Biochemist: Which surface of the target does this minibinder cover? The target is pyridoxine/pyridoxamine 5'-phosphate oxidase from Actinomycetes, and the binder has 94 residues.

Target sequence: MGVELSEAVRALIDGRNYAALATINADGGPQTSAMWVGRDGDDLLFSTVAGRSKERNMRRDPRVSVTIMDREDPERYTEIRGRASITPDPERSLDNELSHKYDGRDAGPDAPGAERVIVRVVAERVTGHVR

Starting binder: GNFFDDDDDDMDFERFIEYALKKIESGEINDKDALIQFLMFLIIMVKQNPKFGDEDVQELYDLLRELQKKKKVSEETLKKVRELLEKLKEKLKS

Folding the sequences together gives this model.
Amino acid sequence: MGVELSEAVRALIDGRNYAALATINADGGPQTSAMWVGRDGDDLLFSTVAGRSKERNMRRDPRVSVTIMDREDPERYTEIRGRASITPDPERSLDNELSHKYDGRDAGPDAPGAERVIVRVVAERVTGHVR
Amino acid sequence: GNFFDDDDDDMDFERFIEYALKKIESGEINDKDALIQFLMFLIIMVKQNPKFGDEDVQELYDLLRELQKKKKVSEETLKKVRELLEKLKEKLKS
Repeated sequence: MGVELSEAVRALIDGRNYAALATINADGGPQTSAMWVGRDGDDLLFSTVAGRSKERNMRRDPRVSVTIMDREDPERYTEIRGRASITPDPERSLDNELSHKYDGRDAGPDAPGAERVIVRVVAERVTGHVR
Repeated sequence: GNFFDDDDDDMDFERFIEYALKKIESGEINDKDALIQFLMFLIIMVKQNPKFGDEDVQELYDLLRELQKKKKVSEETLKKVRELLEKLKEKLKS
């Protein structure tokens, strides 16, 4: 079951900080991506495209780690371990929401045939300097 | 566009550095906020790789703090970032 996030952790997610999202490759090694991040209650939200390595990894093994460093004080960071689930985003609603958060505008066009998905991470453990 | 929302699924650390060097040279990474976030992501990747030590992490933090003090990214700062990226790339090959 998910854990409740502190106000300090919520603030790191809500800020314009990039998240480092780690997923598990088929060989058990990590793959880490820099991602825009959003929040729905205490769940973390990411937008990606079906078929990317991170998306395939999370379908196979939902365990993820998310690190968010405060861009104004990088020693203030949180690490959130949890589980990912993936749902379609055919209207690209999350993609556009995140683009507005970080860039102040709607997302640009995806490649033809791209299928946007929402990755929802339910937090199971929070560590780091901001908890 | 998100700088990191690229189609390259299997980008390893060396290719990530080469990609970043290309983006800096083309001017696609030239504003302060983008460069700060790029350096922060590098710190995470460097800490995860056993070929690097505390001195490499410290160099990244020092450059990040220097960048945070400035209102805009200067050509001098971009040169320092490029030089650090080239140094990291060389250490990956050794």

Structural biologist: It covers strands bearing the target's Tyr18, Ala34 and Met69, and a neighboring charged loop from Asp70 to Glu75. The binder meets these with its second and third helices, while its acidic N-terminal loop lies near target Arg52. All the structures and outcomes we discuss are computed predictions, and none is a measurement.

Biochemist: The first step combines Q37M in helix 2 with L64F and Q68G in helix 3. What happens?

Structural biologist: The modelled interface improves greatly, and this becomes the current lead. Binder Gln37 hydrogen-bonds to the target backbone at Arg16 and Tyr18, whereas methionine rests against Tyr18 and Ala34. Binder Leu64 reaches only target Pro74, while phenylalanine also covers Asp70, Arg71 and Glu72. Glycine at 68 gives up hydrogen bonds to that loop's backbone. The pose shifts too, bringing binder Ile36 and Met40 against target Tyr18. Broader packing probably outweighs the lost hydrogen bonds, though no single change can take the credit.

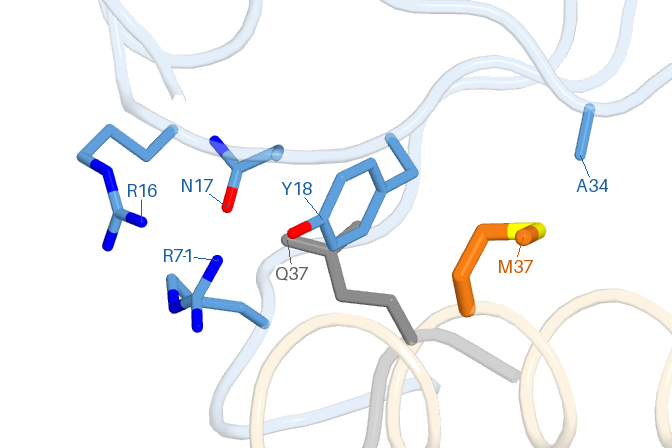
Q37M near target Arg16, Tyr18 and Ala34, with the old side chain gray, the new one orange and target residues blue. Here and below, any dashes link polar atoms that lie close in one sampled model; some don't hold up in repeat predictions, and the text doesn't count them.

Biochemist: What about Y61L, F64M and G68N, all in helix 3?

Structural biologist: That design scores far below the current lead. Leucine at 61 keeps target Pro74 but loses Glu75, and methionine at 64 lets go of Asp70 and Glu72. Binder Asn68 restores a hydrogen bond to the backbone of target Arg71, apparently too little to offset removing two aromatic rings from this loop.

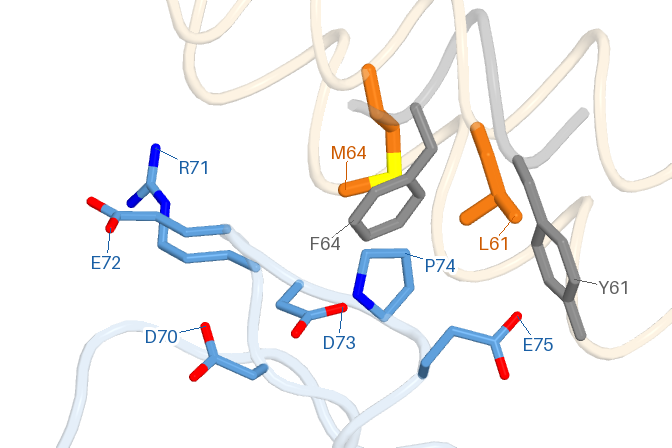
F64M and Y61L beside the target loop from Asp70 to Glu75.

Biochemist: And D8W in the N-terminal loop, with M37L and I43L in helix 2?

Structural biologist: Together they are predicted to diminish binding sharply. Binder Asp8 has a salt bridge to target Arg56 and a hydrogen bond to the Ser53 backbone, while tryptophan finds no lasting partner. Leucine at 37 loses target Ala34, and leucine at 43 leaves Met69 and only grazes Pro74. Both the polar and the packing losses may contribute.

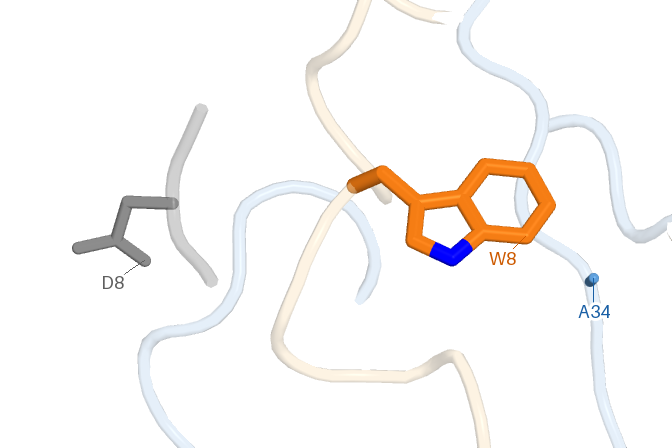
D8W with target Ala34, the old binder laid onto the new pose.

Biochemist: How do F3I, I36V and R65Q fare?

Structural biologist: They score far below the current lead, and the binder cannot be placed reliably. In the lead, binder Ile36 lies against target Tyr18 and Arg71, and binder Arg65 forms salt bridges with target Asp73 and Glu75. The binder's Phe3 has no stable contact. Shortening 36 and neutralizing 65 are plausible causes, but I can only infer that from the old contacts.

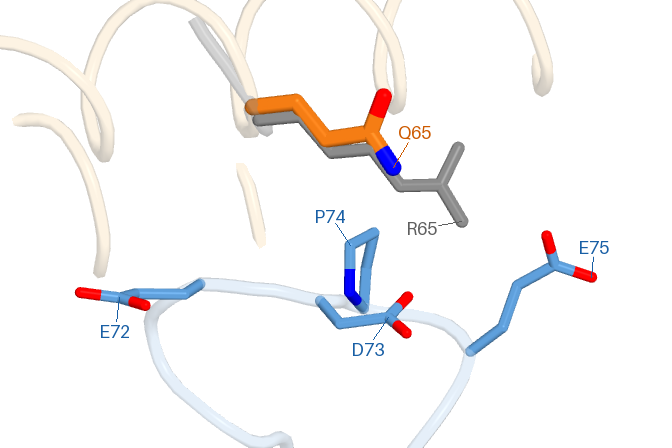
R65Q near target Asp73, Pro74 and Glu75, the variant laid onto the earlier design's pose.

Biochemist: What does Y61K do alone in helix 3?

Structural biologist: It is predicted to boost binding, and it joins the current lead. Like tyrosine, lysine lies along target Pro74 and Glu75, but it adds a salt bridge to Glu75. Its hydrocarbon stem seems to preserve the packing while its positive tip complements the acid. Elsewhere, binder Met37 gains target Met35 and binder Met45 gains target Thr32, although some other helix 2 contacts drop away.

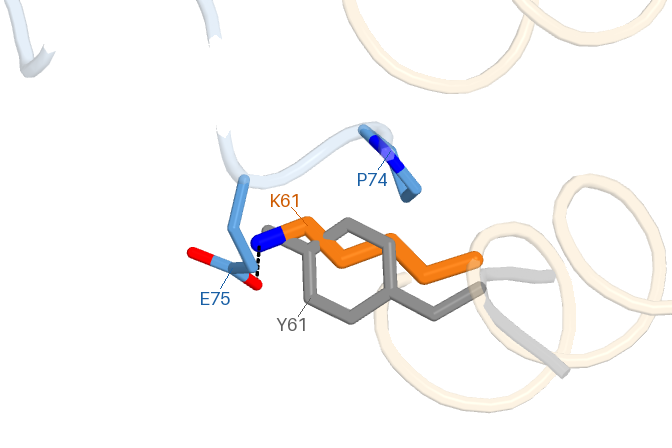
Y61K beside target Pro74 and Glu75.

Biochemist: What does I36E do in helix 2?

Structural biologist: The modelled interface deteriorates badly. Glutamate forms a salt bridge with target Arg71 but gives up isoleucine's packing against Tyr18 and Arg71. A new charge pair apparently cannot repay the loss of nonpolar contact here, perhaps because a partly buried carboxylate must shed water.

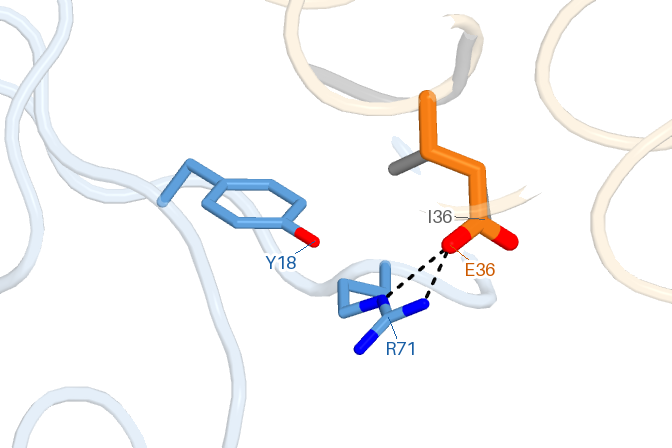
I36E with target Tyr18 and Arg71.

Biochemist: And F4P, in the N-terminal loop?

Structural biologist: It scores about level with the current lead, which stays as it is. Binder Phe4 touches target Ala34, and proline makes no persistent contact, so that touch seems to contribute little.

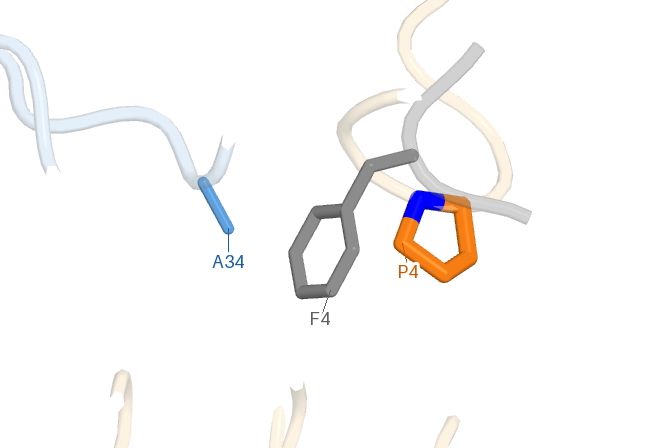
F4P near target Ala34.

Biochemist: Suppose helix 2 takes M37L, F41Y and I44F together.

Structural biologist: That step is predicted to diminish binding greatly. Binder Phe41 lies across target Thr32, Ser33 and Ala34, whereas tyrosine keeps only Thr32. Leucine at 37 loses target Met35, and position 44 moves from Thr67 to Ala20. The added hydroxyl and larger side chain may fit poorly against these strands, but their effects cannot be separated from the leucine's.

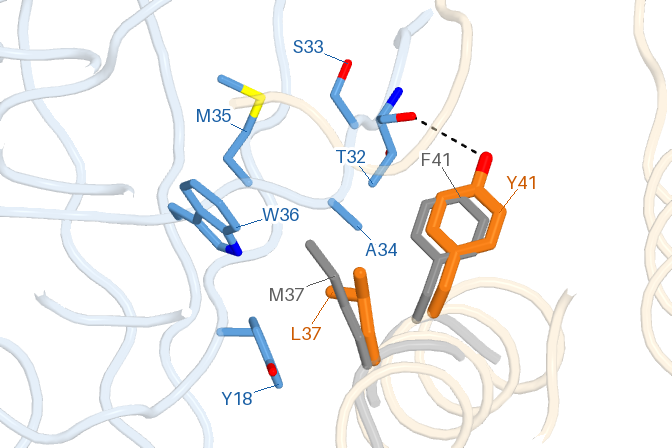
M37L and F41Y with target Tyr18 and the stretch from Thr32 to Trp36.

Biochemist: What comes of D5Y, D9S and F64V?

Structural biologist: The design scores far below the current lead, with no dependable binding arrangement. In the lead, binder Asp5 hydrogen-bonds through its backbone to target Arg52, and binder Asp9 bonds to target Gln31 and Ser53. Binder Phe64 spans target Met69 through Glu72, plus Pro74. Valine is probably too short to cover that surface, though the loop changes may also matter.

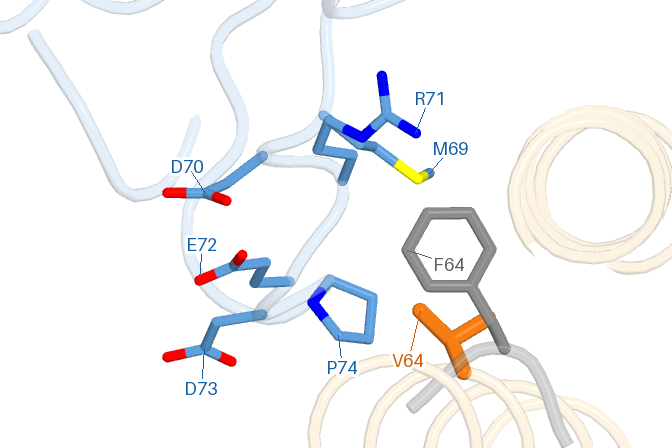
F64V beside target residues Met69 to Pro74.

Biochemist: And F64D by itself?

Structural biologist: This change is predicted to diminish binding severely, and again the binder's placement is uncertain. A broad nonpolar ring gives way to a short acid near target Asp70 and Glu72. Lost packing and charge repulsion are both reasonable explanations, and here the damage traces to position 64 alone.

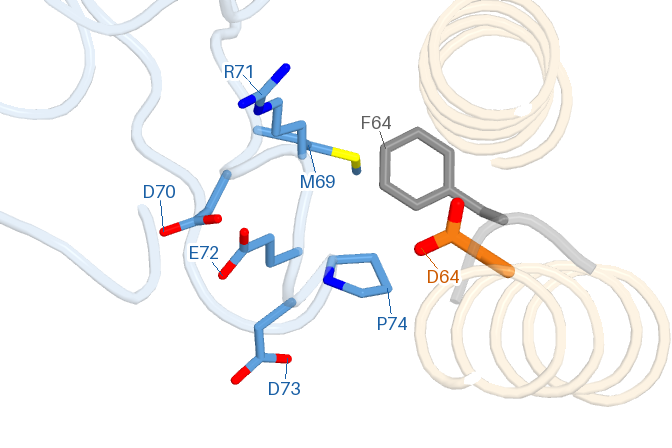
F64D with target Met69, Asp70, Arg71, Glu72 and Pro74.

Biochemist: How does D5F fare in the N-terminal loop?

Structural biologist: Predicted binding is essentially unchanged, and the change is not carried forward. The backbone hydrogen bond to target Arg52 disappears, and phenylalanine finds nothing steady to rest on. Binder Asp9 also loses its bond to target Gln31, suggesting that neither link is essential.

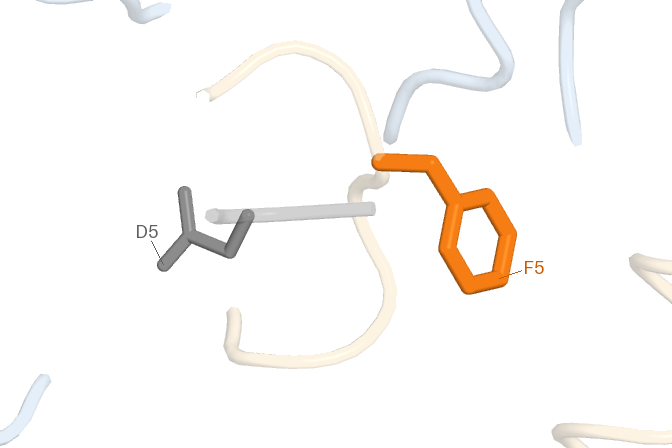
D5F, the old binder laid onto the new pose, with no target residue close enough to draw.

Biochemist: What about F64M on its own?

Structural biologist: The modelled interface deteriorates, though less than with aspartate. Methionine holds on to target Met69, Arg71 and Pro74 but misses Asp70 and Glu72. A flexible nonpolar chain seems to do part of the job, while the flat ring covers more of the loop.

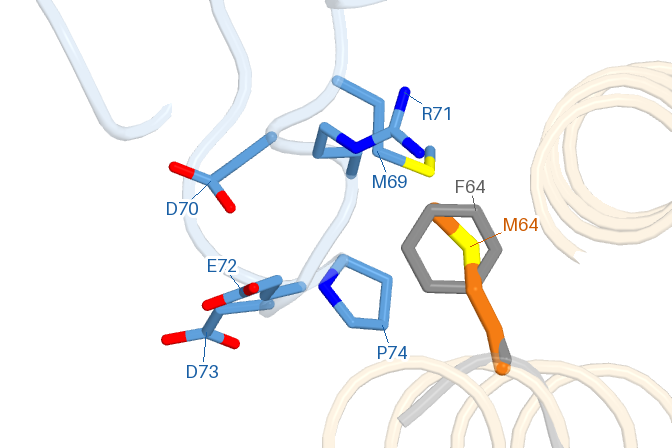
F64M against the target stretch from Met69 to Pro74.

Biochemist: Take D7N in the loop, with M40V and F41I in helix 2.

Structural biologist: These score below the current lead. Asparagine at 7 loses the salt bridge to target Arg52. Binder Met40 reaches target Tyr18, Ala19 and Met69, but valine reaches only Met69. Isoleucine at 41 keeps target Ala34 and trades Thr32 and Ser33 for Ala20. Shorter, beta-branched side chains may cover the strands less well, although the lost charge could share the blame.

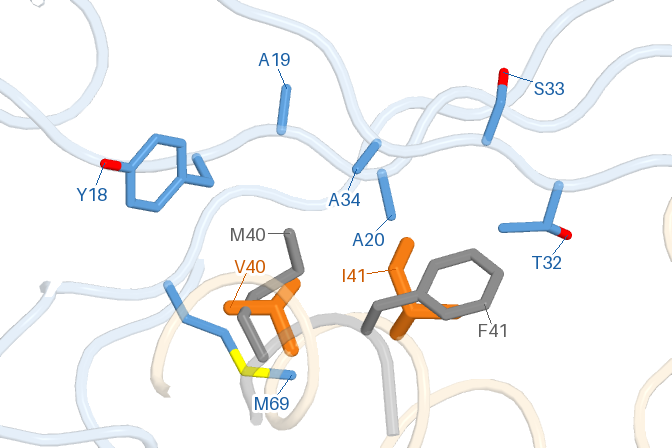
M40V and F41I with target Tyr18 to Ala20, Thr32 to Ala34, and Met69.

Biochemist: What follows from R65L in helix 3?

Structural biologist: It is predicted to diminish binding. In the current lead, binder Arg65 leans on target Pro74, while leucine merely brushes Glu72. Arginine's reach probably helps, and its charge may suit this acidic loop, although its salt bridges from earlier designs are absent in this lead.

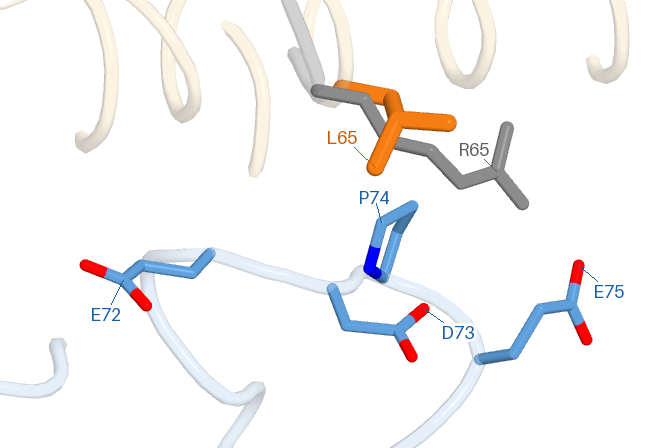
R65L near target residues Glu72 to Glu75.

Biochemist: And D9H with I43L and I44P?

Structural biologist: The variant scores far below the current lead and settles into no trustworthy pose. Beforehand, binder Ile43 and Ile44 sit against target Met69 and Thr67, respectively, and binder Asp9 bonds to target Gln31 and Ser53. Proline lacks the backbone hydrogen a helix needs, so distortion of helix 2 is a likely cause, but this step does not isolate it.

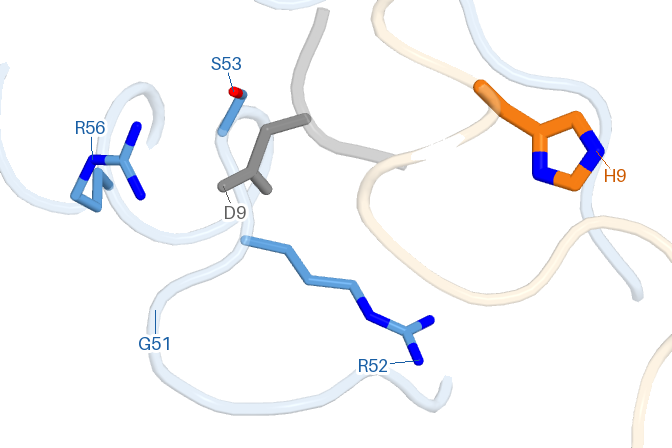
D9H near target Arg52, Ser53 and Arg56, the variant laid onto the earlier design's pose.

Biochemist: How about I36E, M40W and I43L, all along helix 2?

Structural biologist: They are predicted to diminish binding steeply, leaving the new contacts unresolved. The original side chains together cover target Tyr18, Ala19, Met69 and Arg71. I36E is already very costly alone, so although tryptophan may crowd the strands, this result cannot establish that.

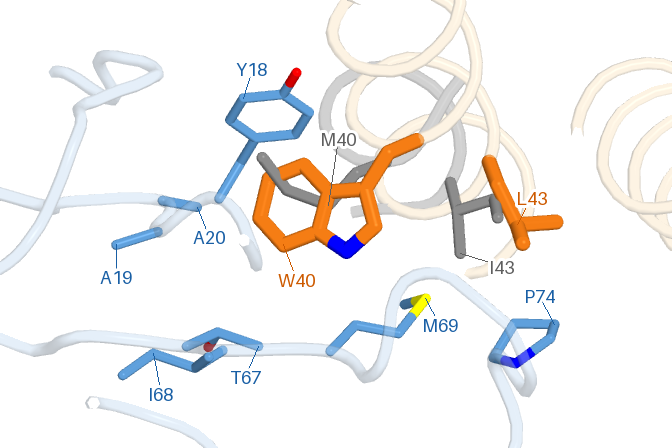
M40W and I43L with target Tyr18, Ala19, Thr67, Met69 and Pro74.

Biochemist: What happens with N2S and F4R in the loop, plus K47Q?

Structural biologist: The design scores about the same, so the current lead stands. Serine at 2 loosens the contact with target Trp36. Arginine at 4 leaves target Ala34 for Trp36, forms salt bridges with Asp95 and Asp110, and hydrogen-bonds to the Gly108 backbone. It also approaches target Arg92 and Arg116, whose like charges may cancel those gains. Glutamine at 47 loses only a faint touch on target Tyr77.

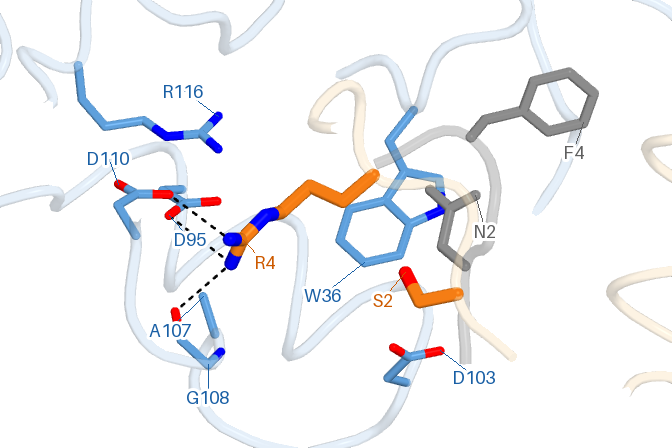
F4R and N2S with target Trp36, Asp95, Asp110 and Arg116, the old binder laid onto the new pose.

Biochemist: Which design comes out best overall?

Structural biologist: The one carrying Q37M, Y61K, L64F and Q68G. It scores far above the start, and its interface is predicted with confidence.

Final binder: GNFFDDDDDDMDFERFIEYALKKIESGEINDKDALIMFLMFLIIMVKQNPKFGDEDVQELKDLFRELGKKKKVSEETLKKVRELLEKLKEKLKS

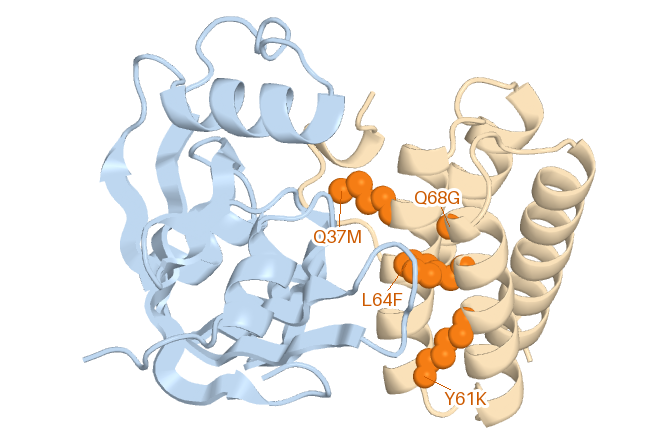
The whole final complex, with the target pale blue, the binder pale orange and side chains that differ from the start as orange spheres.

Biochemist: So what does this target want from a binder?

Structural biologist: The predictions favor a nonpolar face on helix 2 against the target's strands, built from binder Ile36, Met37, Met40, Phe41, Ile43 and Ile44. Only position 36 is tested alone, so support for the others comes from combined changes. On helix 3 they favor phenylalanine at 64, spread over the target surface from Met69 to Pro74, with long, positive side chains nearby: lysine at 61 to pair with target Glu75, and arginine at 65 against target Pro74.

The binder's N-terminal loop tolerates the changes tried at 2, 4 and 5 without benefit, while its aspartates at 7, 8 and 9 are replaced only in combinations that score lower. The predictions argue against acids at 36 or 64, smaller side chains at 64, leucine at 65 and, less certainly, proline or reshaped side chains on the contact face of helix 2. They favor a new salt bridge where the packing beneath it is preserved.